# Nanobody variants against a secreted protein from Kutzneria

Target, a secreted protein from Kutzneria (possibly one domain of it): MNAPDTREPAVIVLLPVPDERLPSGPIWTFLDGHSDGVTVVSRPADRQVVLDARALATEGTQAVLRFTPRTTRAVAAALLAAADHIEQQETR

Starting nanobody, numbered sequentially along the chain: QVQLVESGGGSVQAGGSLRLSCAASGVISRILVMGWFRQAPGKQREFVAAIKVGNGKTYYADSVKGRFTITRDNAKNTMYLQMDSLKPEDTAVYYCNALVYEEGGGTNNYWGQGTQVTVSS

A model of the two together, with the target as the first chain:
């Protein structure tokens, strides 16, 4: 990349099905196969997305963050970019 | 306020089987994940198995895959761990864990008091 490019490529991803659909909104829970987990909660009434990251093996290790929909989209895009960067390194 | 009570621990010869139960009670908003952890004397607590309540997807530590099976009875808020082909290395206190969604958008982990499993050679 020789010059700044303010346009980012579009990414199409399949959205995961929620683990739970509550009256307050849907919930997704991701476990890494051992002790760590991430829970994503949609809360339309508060206009918030909640991200709760925790280690299952260690009590008290938890971060609960609340984002607007706009910030959530930015974070999601950054997560996709980070994953793509790693995978590009694996292919050269 | 959630309380978890384990049962089913005991002593067994290597190669034998045990079935652990974990009953959840109290004021339960929503259980998202239930699981089992274990701790042998002088060692750190380690993950054994988990089940997502909403879709039933299961997760296992490599050391127990193929030997242990986690299940849940939604109607009773009770989780089970079937432990087959037990080895002395499985000797530990087994703890039930639940990840519960609380009103206000946060989650909390709840732990049982543990049940002893002892596997003799």
């Amino acid at each position: 990349m020789n010059a700044p490019d303010t346009r980012e490529p579009a990414v199409i991803v399949l959205l995961p099905v929620p683990d739970e659909r509550l009256p307050s909104g849907p919930i997704w829970t991701f476990l890494d196969g051992h002790s760590d987990g991430v829970t994503v909660v949609s809360r339309p009434a508060d206009r918030q997305v909640v991200l709760d990251a925790r280690a299952l093996a260690t009590e008290g290790t938890q971060a609960v963050l609340r984002f607007t929909p706009r910030t959530t989209r930015a974070v999601a895009a950054a997560l996709l970019a980070a994953a793509d960067h790693i995978e590009q390194q694996e292919t050269r | 306020q959630v309380q978890l009570v384990e049962s089913g621990g005991g002593s067994v010869q290597a190669g034998g089987s045990l079935r652990l139960s974990c009953a959840a009670s109290g004021v339960i908003s929503r259980i998202l994940v239930m699981g089992w952890f274990r701790q042998a004397p002088g060692k750190q607590r380690e993950f054994v198995a988990a089940i997502k309540v909403g879709n039933g997807k299961t997760y296992y530590a490599d050391s127990v895959k193929g030997r242990f099976t986690i299940t849940r009875d939604n109607a009773k808020n009770t989780m089970y761990l079937q432990m087959d082909s037990l080895k002395p290395e499985d000797t530990a206190v087994y703890y039930c864990n639940a990840l519960v969604y609380e009103e206000g958008g946060g989650t909390n982990n709840y732990w049982g008091q543990g049940t002893q499993v002892t596997v003799s050679s």

Nothing here was measured, and both the structures and the effects on binding are computed predictions.

## CDR3 and its neighboring loops

Leu32Met, Tyr101Asp, Gly104Trp and Asn109Tyr, placed in the starting design (the initial reference), shifted predicted binding very unfavorably. In CDR3, Tyr101 had rested on the target's Leu22, Ile27 and Val41 and hydrogen-bonded to its Arg43, while CDR1's Leu32 also lay against Ile27. The variant could not be positioned reliably, but a charged aspartate may have suited that greasy patch poorly.

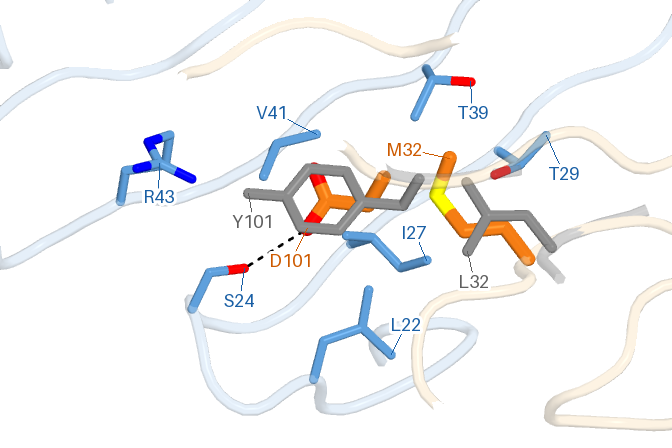
Tyr101Asp and Leu32Met near target Leu22, Ile27 and Val41, with old side chains gray, new ones orange and target residues blue. The close-ups each come from a single predicted structure, whose polar contacts are dashed; some don't hold up in repeat predictions, and the text doesn't count them.

Swapping in Asn55Trp and Tyr101Ile gave a nanobody predicted to bind much like the reference, so neither was kept. CDR2's position 55 lost its hydrogen bond to target Asp19, and Ile101 retained only the contact with target Ile27. Apparently the lost interactions were dispensable here.

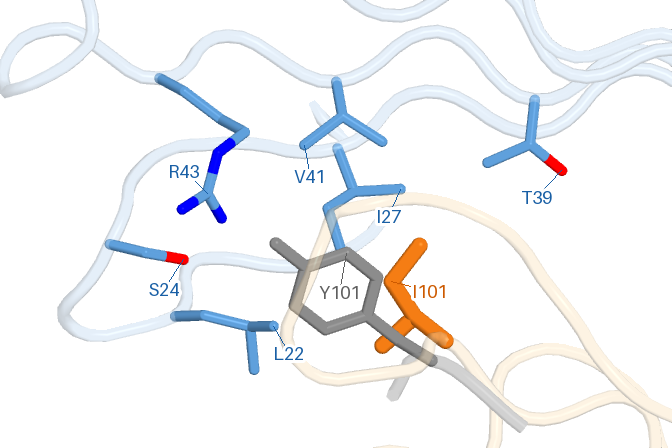
Tyr101Ile among target Leu22, Ile27, Val41 and Arg43.

Against the reference, Arg30Asp, Val53Thr, Tyr101Leu and Asn109Gln likely tied on binding and were not adopted. Leu101 kept only target Ile27, but Thr53 hydrogen-bonded to target Glu20. Gln109, longer than asparagine, settled against the target's Arg54 and Leu56 and hydrogen-bonded to both. Gains and losses may have canceled.

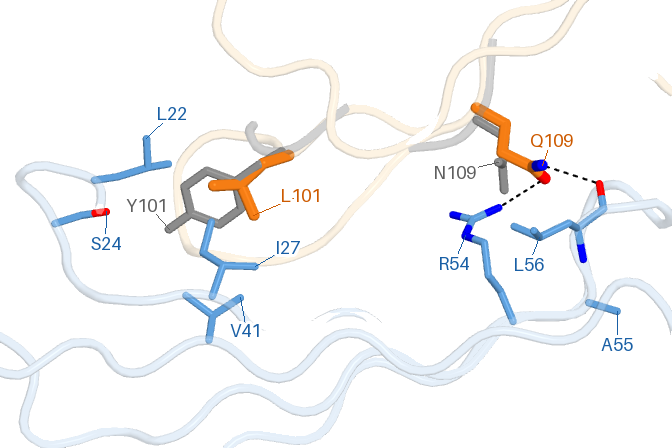
Tyr101Leu and Asn109Gln with target Ile27, Arg54 and Leu56.

In the variant with Val33Leu, Asn55Arg, Gly104Gln and Gly106Gln, predicted recognition was intact, and the reference stood. Leu33 still met target Leu31, and Gln104 preserved glycine's backbone hydrogen bond to target Arg66. Gln106 reached target Val64, perhaps offsetting CDR2's lost bonds to target Asp19 and Glu20.

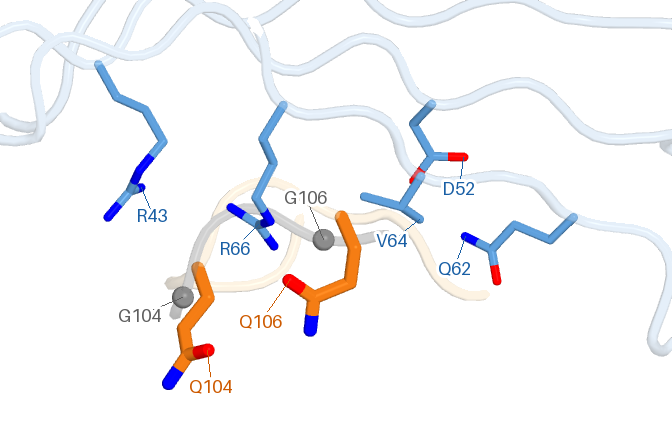
Gly104Gln and Gly106Gln near target Val64 and Arg66.

Leu99Ala and Asn109Glu moved modeled binding in an unfavorable direction. Leu99 in CDR3 had leaned on target Arg54, which the short alanine hardly reached. Glu109 picked up target Leu56, but framework Trp111 lost its hydrogen bond to target Glu59. The missing leucine bulk was one plausible cause.

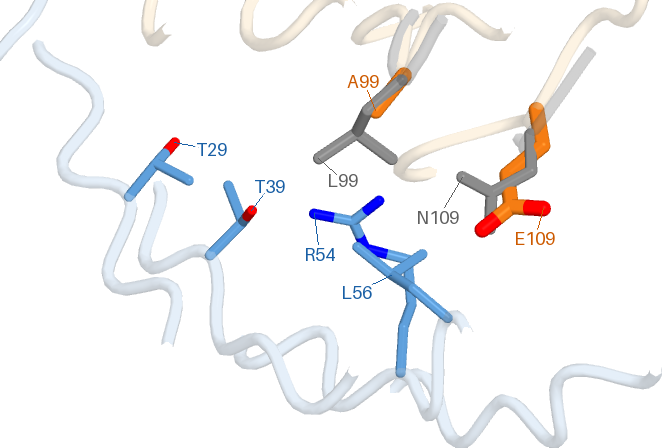
Asn109Glu and Leu99Ala beside target Arg54 and Leu56.

With Arg30Ser, Tyr101Leu, Gly104Asp and Asn108Asp swapped in, the nanobody ended up a weaker predicted binder. Asp104 added a salt bridge to target Arg66, a natural pairing of charges. However, Leu101 covered less than tyrosine had, Ser30 made no lasting contact, and Trp111 lost its bond to target Glu59. No single cause stood out.

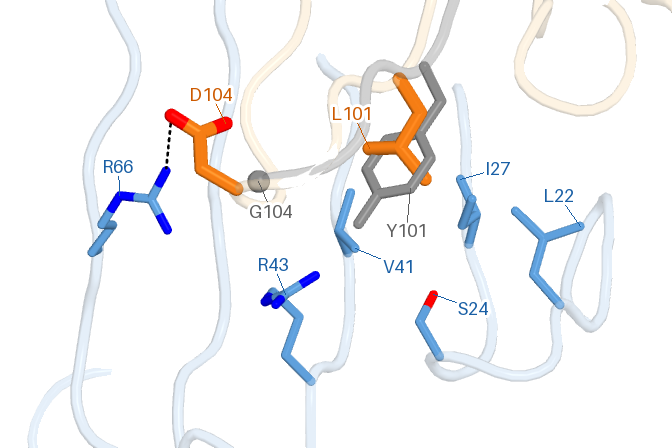
Tyr101Leu and Gly104Asp with target Ile27, Arg43 and Arg66.

Asn97Arg, Gly104Trp and Gly105Glu likely drew level with the reference on binding and were set aside. Arg97 lay against target Leu56, and Trp104 against target Arg43 while keeping the backbone bond to Arg66. That Arg43 traded its hydrogen bond with the binder's Tyr101 for a salt bridge with Glu103. Position 104 seemed to have room for a large ring.

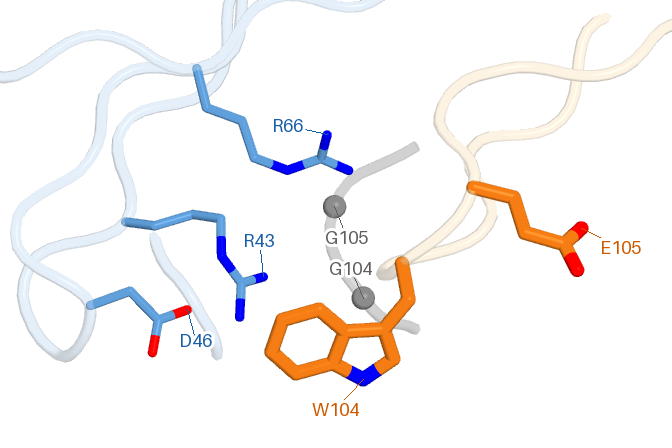
Gly104Trp and Gly105Glu near target Arg43, Asp46 and Arg66.

## Around target Asp19, Ile27 and Leu31

In the Val33Tyr, Ala50Val and Lys52Leu variant, predicted recognition was poorer. Lys52 in CDR2 had formed a salt bridge with target Asp19 and a hydrogen bond to the backbone of target Thr29, and a leucine side chain can do neither. Tyr33 might also have crowded target Leu31, though no dependable pose emerged to check either idea.

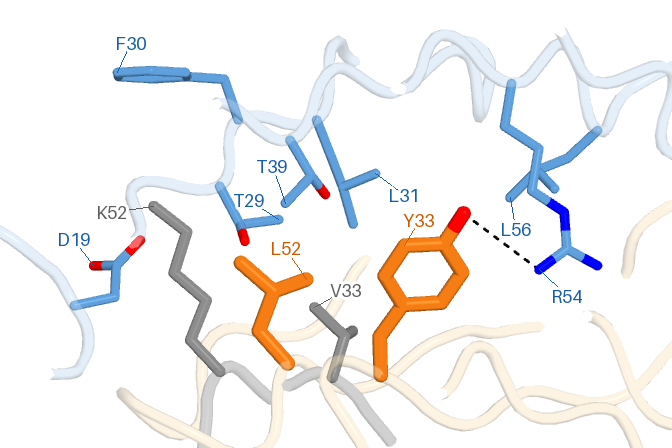
Val33Tyr and Lys52Leu near target Asp19, Thr29 and Leu31.

Tyr59Phe and Tyr101Met, placed in the reference, shifted computed binding unfavorably. CDR2's Phe59 met target Leu31 just as tyrosine had. Met101 held target Ile27 and Val41 but lost Leu22 and the bond to Arg43. Since the variants with Ile101 had dropped even more and, in one case, tied, these contacts did not readily explain the result.

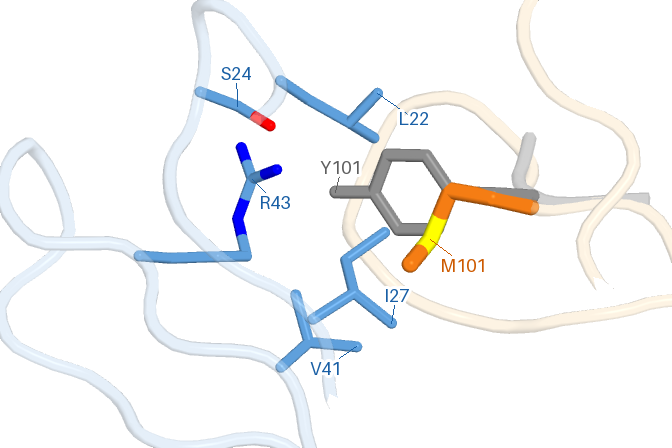
Tyr101Met among target Leu22, Ile27, Val41 and Arg43.

Swapping in Arg30Asp, Ile31Leu, Tyr101Arg and Gly105Ser produced a much weaker predicted binder. Of the replaced residues, only Tyr101 had made substantial contact. Arginine there would bring a positive charge to a hydrophobic patch beside target Arg43, a possible mismatch that the uncertain structure could not confirm.

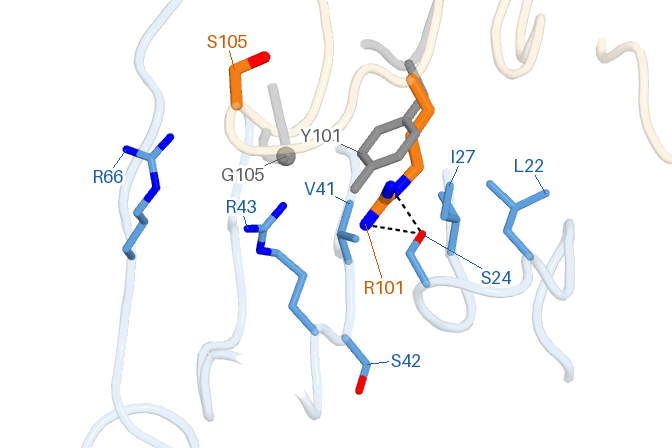
Tyr101Arg and Gly105Ser near target Ile27, Val41 and Arg43.

Against the reference, Val33His, Gly54His, Leu99Trp and Tyr101Ser likely lost on binding. All the original residues had engaged the target, including Gly54 through a backbone bond to target Glu20. The new rings may have been too bulky and Ser101 too small, but the binder's placement was unresolved.

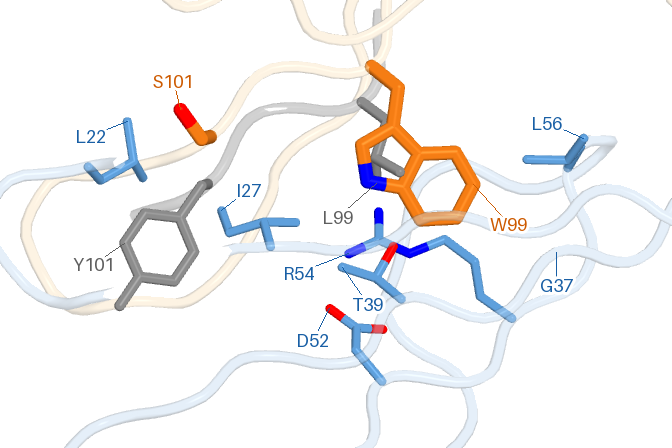
Leu99Trp and Tyr101Ser with target Ile27, Thr39 and Arg54.

With Leu32Tyr, Tyr59Phe and Tyr101Ile, modeled recognition was poorer. Tyr32 extended from target Ile27 to Thr29 and Thr39, hydrogen-bonding to the latter, so added contact did not ensure a gain. Ile101 met target Leu22 and Ile27, while framework Phe47 left target His34. Tyr59Phe had now appeared in two losses, hinting that the hydroxyl mattered, although the contacts did not show why.

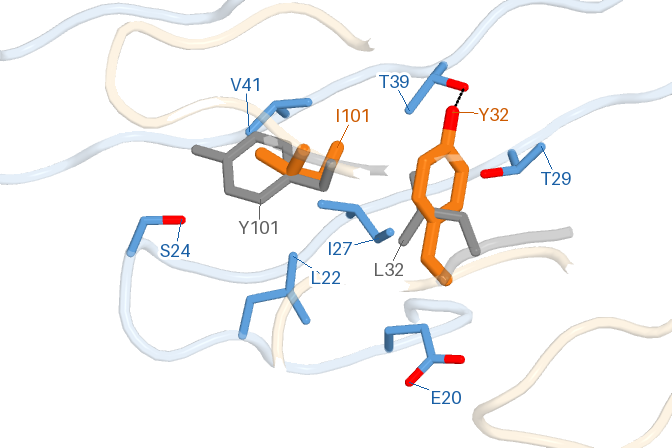
Tyr101Ile and Leu32Tyr near target Leu22, Ile27, Thr29 and Thr39.

## Around target Arg54 and Leu56

Lys52Met, Asn55Tyr, Tyr59Trp and Asn109Asp shifted predicted binding sharply for the worse, leaving no trustworthy pose. Lys52 and Asn55 had both bonded to target Asp19, so stripping that acid of its partners was a reasonable suspect. The larger ring at 59, by target Leu31, or the new charge at 109, near target Leu56, could also have contributed.

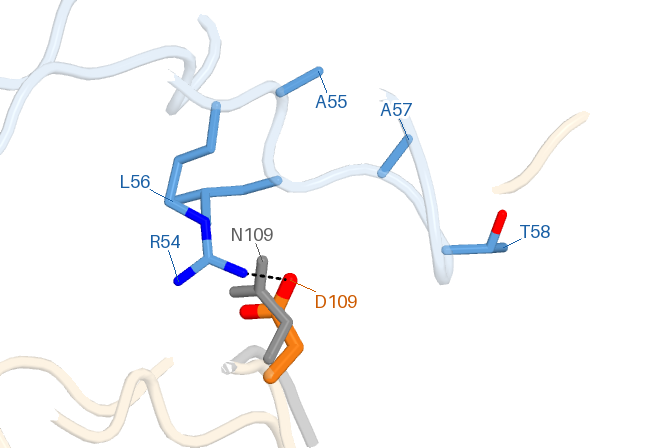
Asn109Asp beside target Arg54, Leu56 and Ala57.

Swapping in Arg30Gln, Tyr59Trp and Leu99Phe left a far weaker binder by prediction, again without a settled pose. Arg30 had only grazed target Leu22, whereas Tyr59 and Leu99 had sat against target Leu31 and Arg54. I would suspect the enlarged side chains, though neither was tested alone.

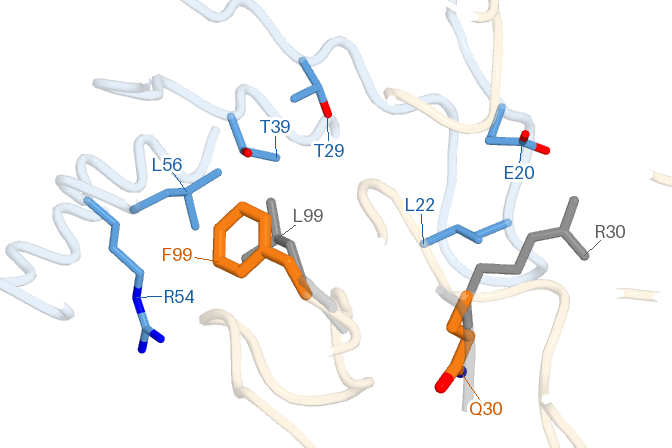
Leu99Phe and Arg30Gln with target Leu22, Arg54 and Leu56.

Against the reference, Arg30His and Asn109Gln likely won on binding, and this variant became the new reference. His30 in CDR1 settled onto target Leu22. Gln109 again lay against the target's Arg54 and Leu56, bonding to the arginine and to the leucine's backbone. Binder Glu103 also gained target Ser24 and Arg43, while Gly54 and Tyr101 lost their hydrogen bonds. Engaging two previously loose positions plausibly outweighed those losses.

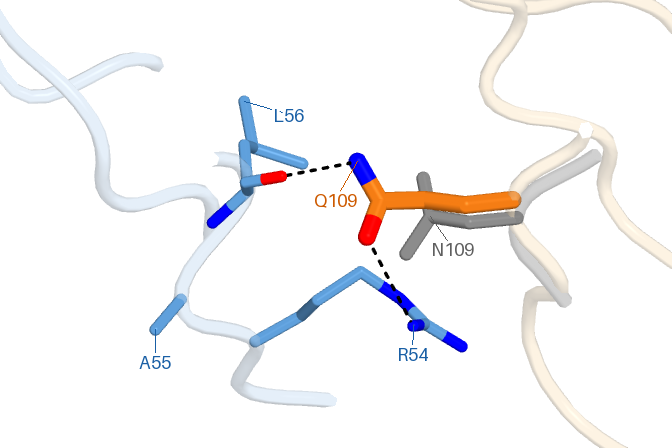
Asn109Gln beside target Arg54, Ala55 and Leu56.

## CDR3 along the target's strands, and the CDR1 edge

In the Tyr101Leu, Gly106Ser and Asn108Asp variant, predicted recognition was better, and all three were carried forward. Ser106 reached target Val64, which glycine had not. Leu101 kept only target Ile27, and Asp108 merely brushed target Arg54. His30 gained packing and a hydrogen bond with target Glu20, although Glu103 lost its new contacts and Val33 left target Leu31. Tyr101Leu had now accompanied a tie, a loss and a gain, so its value probably depended on context.

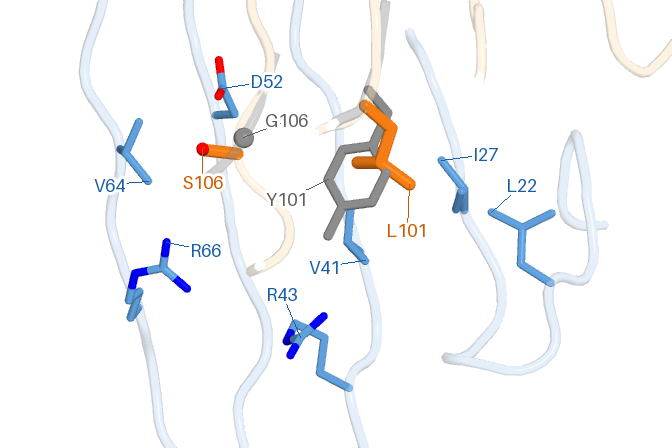
Tyr101Leu and Gly106Ser with target Ile27, Val41 and Val64.

Glu102Leu, Gly104Asp, Gly105Ser and Gln109Leu, placed in that reference, shifted predicted binding favorably and were all kept. Asp104 formed a salt bridge with target Arg66. Ser105 tucked against target Val41, Arg43 and Val50, hydrogen-bonding to the arginine. Leu109 gave up glutamine's bonds but kept a hydrophobic contact with target Leu56, which Leu99 and Asn97 now also engaged. Leu102 stayed clear of the target. Asp104 and Ser105 had each appeared in an earlier loss, so the credit belonged to the combination.

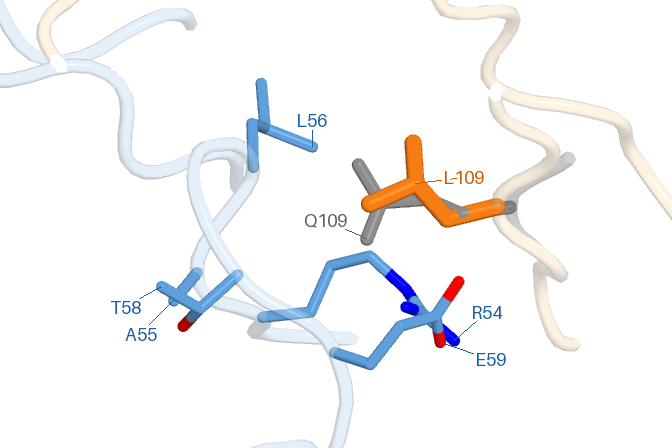
Gln109Leu near target Arg54, Leu56 and Glu59.

With Ile31Leu, Gly54Ala, Ser105Trp and Thr107Val swapped in, the nanobody ended up a much weaker predicted binder. Thr107 had been hydrogen-bonded to the target's Asp52, Arg54 and Gln62. Valine, similar in shape but lacking the hydroxyl, kept only a backbone bond to Arg54 among these. Trp105 left serine's niche for target Ser24, suggesting it did not fit. Ala54 touched target Asp19, but Asn55 lost its bond there and Leu32 left target Ile27.

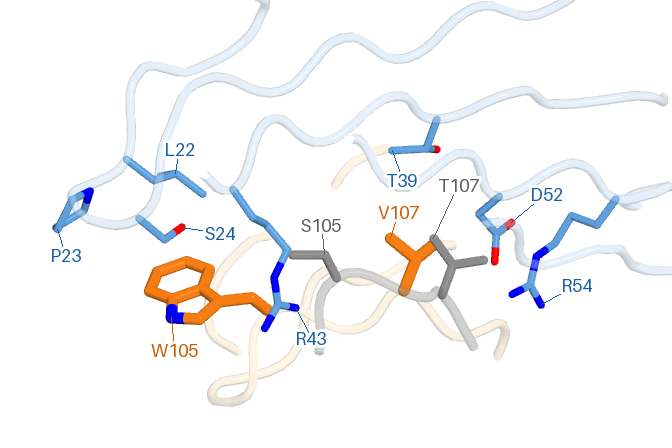
Thr107Val and Ser105Trp with target Ser24, Arg43, Asp52 and Arg54.

Against the reference, His30Phe, Leu32Trp and Ala50Val likely lost on binding. Trp32 spread across the target's Asp19, Glu20, Ile27 and Thr29, and Val50 reached target Leu31. Phe30, however, lost histidine's hold on target Glu20 and Leu22. Its ring cannot donate the hydrogen bond, and the bulky Trp32 may also have disturbed CDR1.

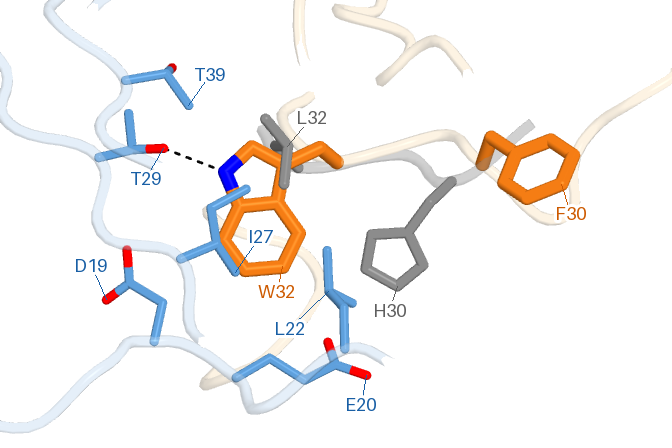
Leu32Trp and His30Phe near target Glu20, Leu22, Ile27 and Thr29.

## What the predictions favor at this interface

The best design carried Arg30His, Tyr101Leu, Glu102Leu, Gly104Asp, Gly105Ser, Gly106Ser, Asn108Asp and Asn109Leu. It was predicted to bind far better than the start, with a confidently modeled interface.

Final sequence: QVQLVESGGGSVQAGGSLRLSCAASGVISHILVMGWFRQAPGKQREFVAAIKVGNGKTYYADSVKGRFTITRDNAKNTMYLQMDSLKPEDTAVYYCNALVLLEDSSTDLYWGQGTQVTVSS

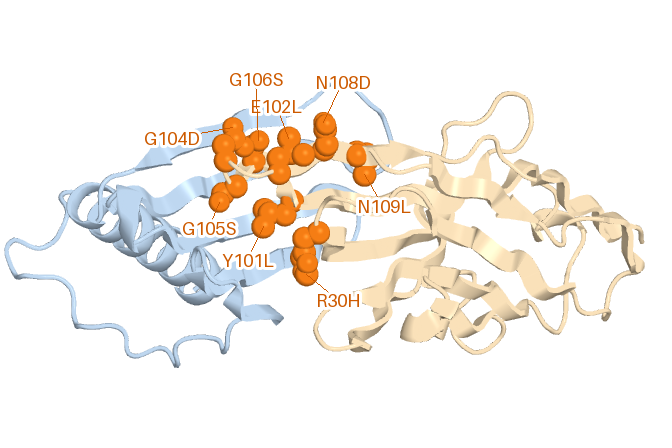
The final complex, with the target pale blue, the binder pale orange and side chains that differ from the start as orange spheres.

Since mutations always came in groups, these preferences are inferences. The predictions favored a CDR3 with small polar side chains along the target's strands: Asp104 opposite Arg66, Ser105 by Val41, Arg43 and Val50, Ser106 on Val64, and Thr107 hydrogen-bonding to Asp52 and Arg54. Around that stretch they favored moderate hydrophobic bulk, with binder Leu32 and Leu101 on target Ile27, and Leu99, Leu109, Phe37 and Trp111 around target Leu56.

The target's acidic Asp19 and Glu20 were best matched by hydrogen-bond donors, chiefly Lys52 and His30, with Asn55 more replaceable. Binder Val33 and Tyr59 covered target Leu31.

The predictions argued against replacing Lys52, Tyr59 or Leu99, putting a charge at 101, adding large rings at 32 or 105, or removing the hydroxyl at 107.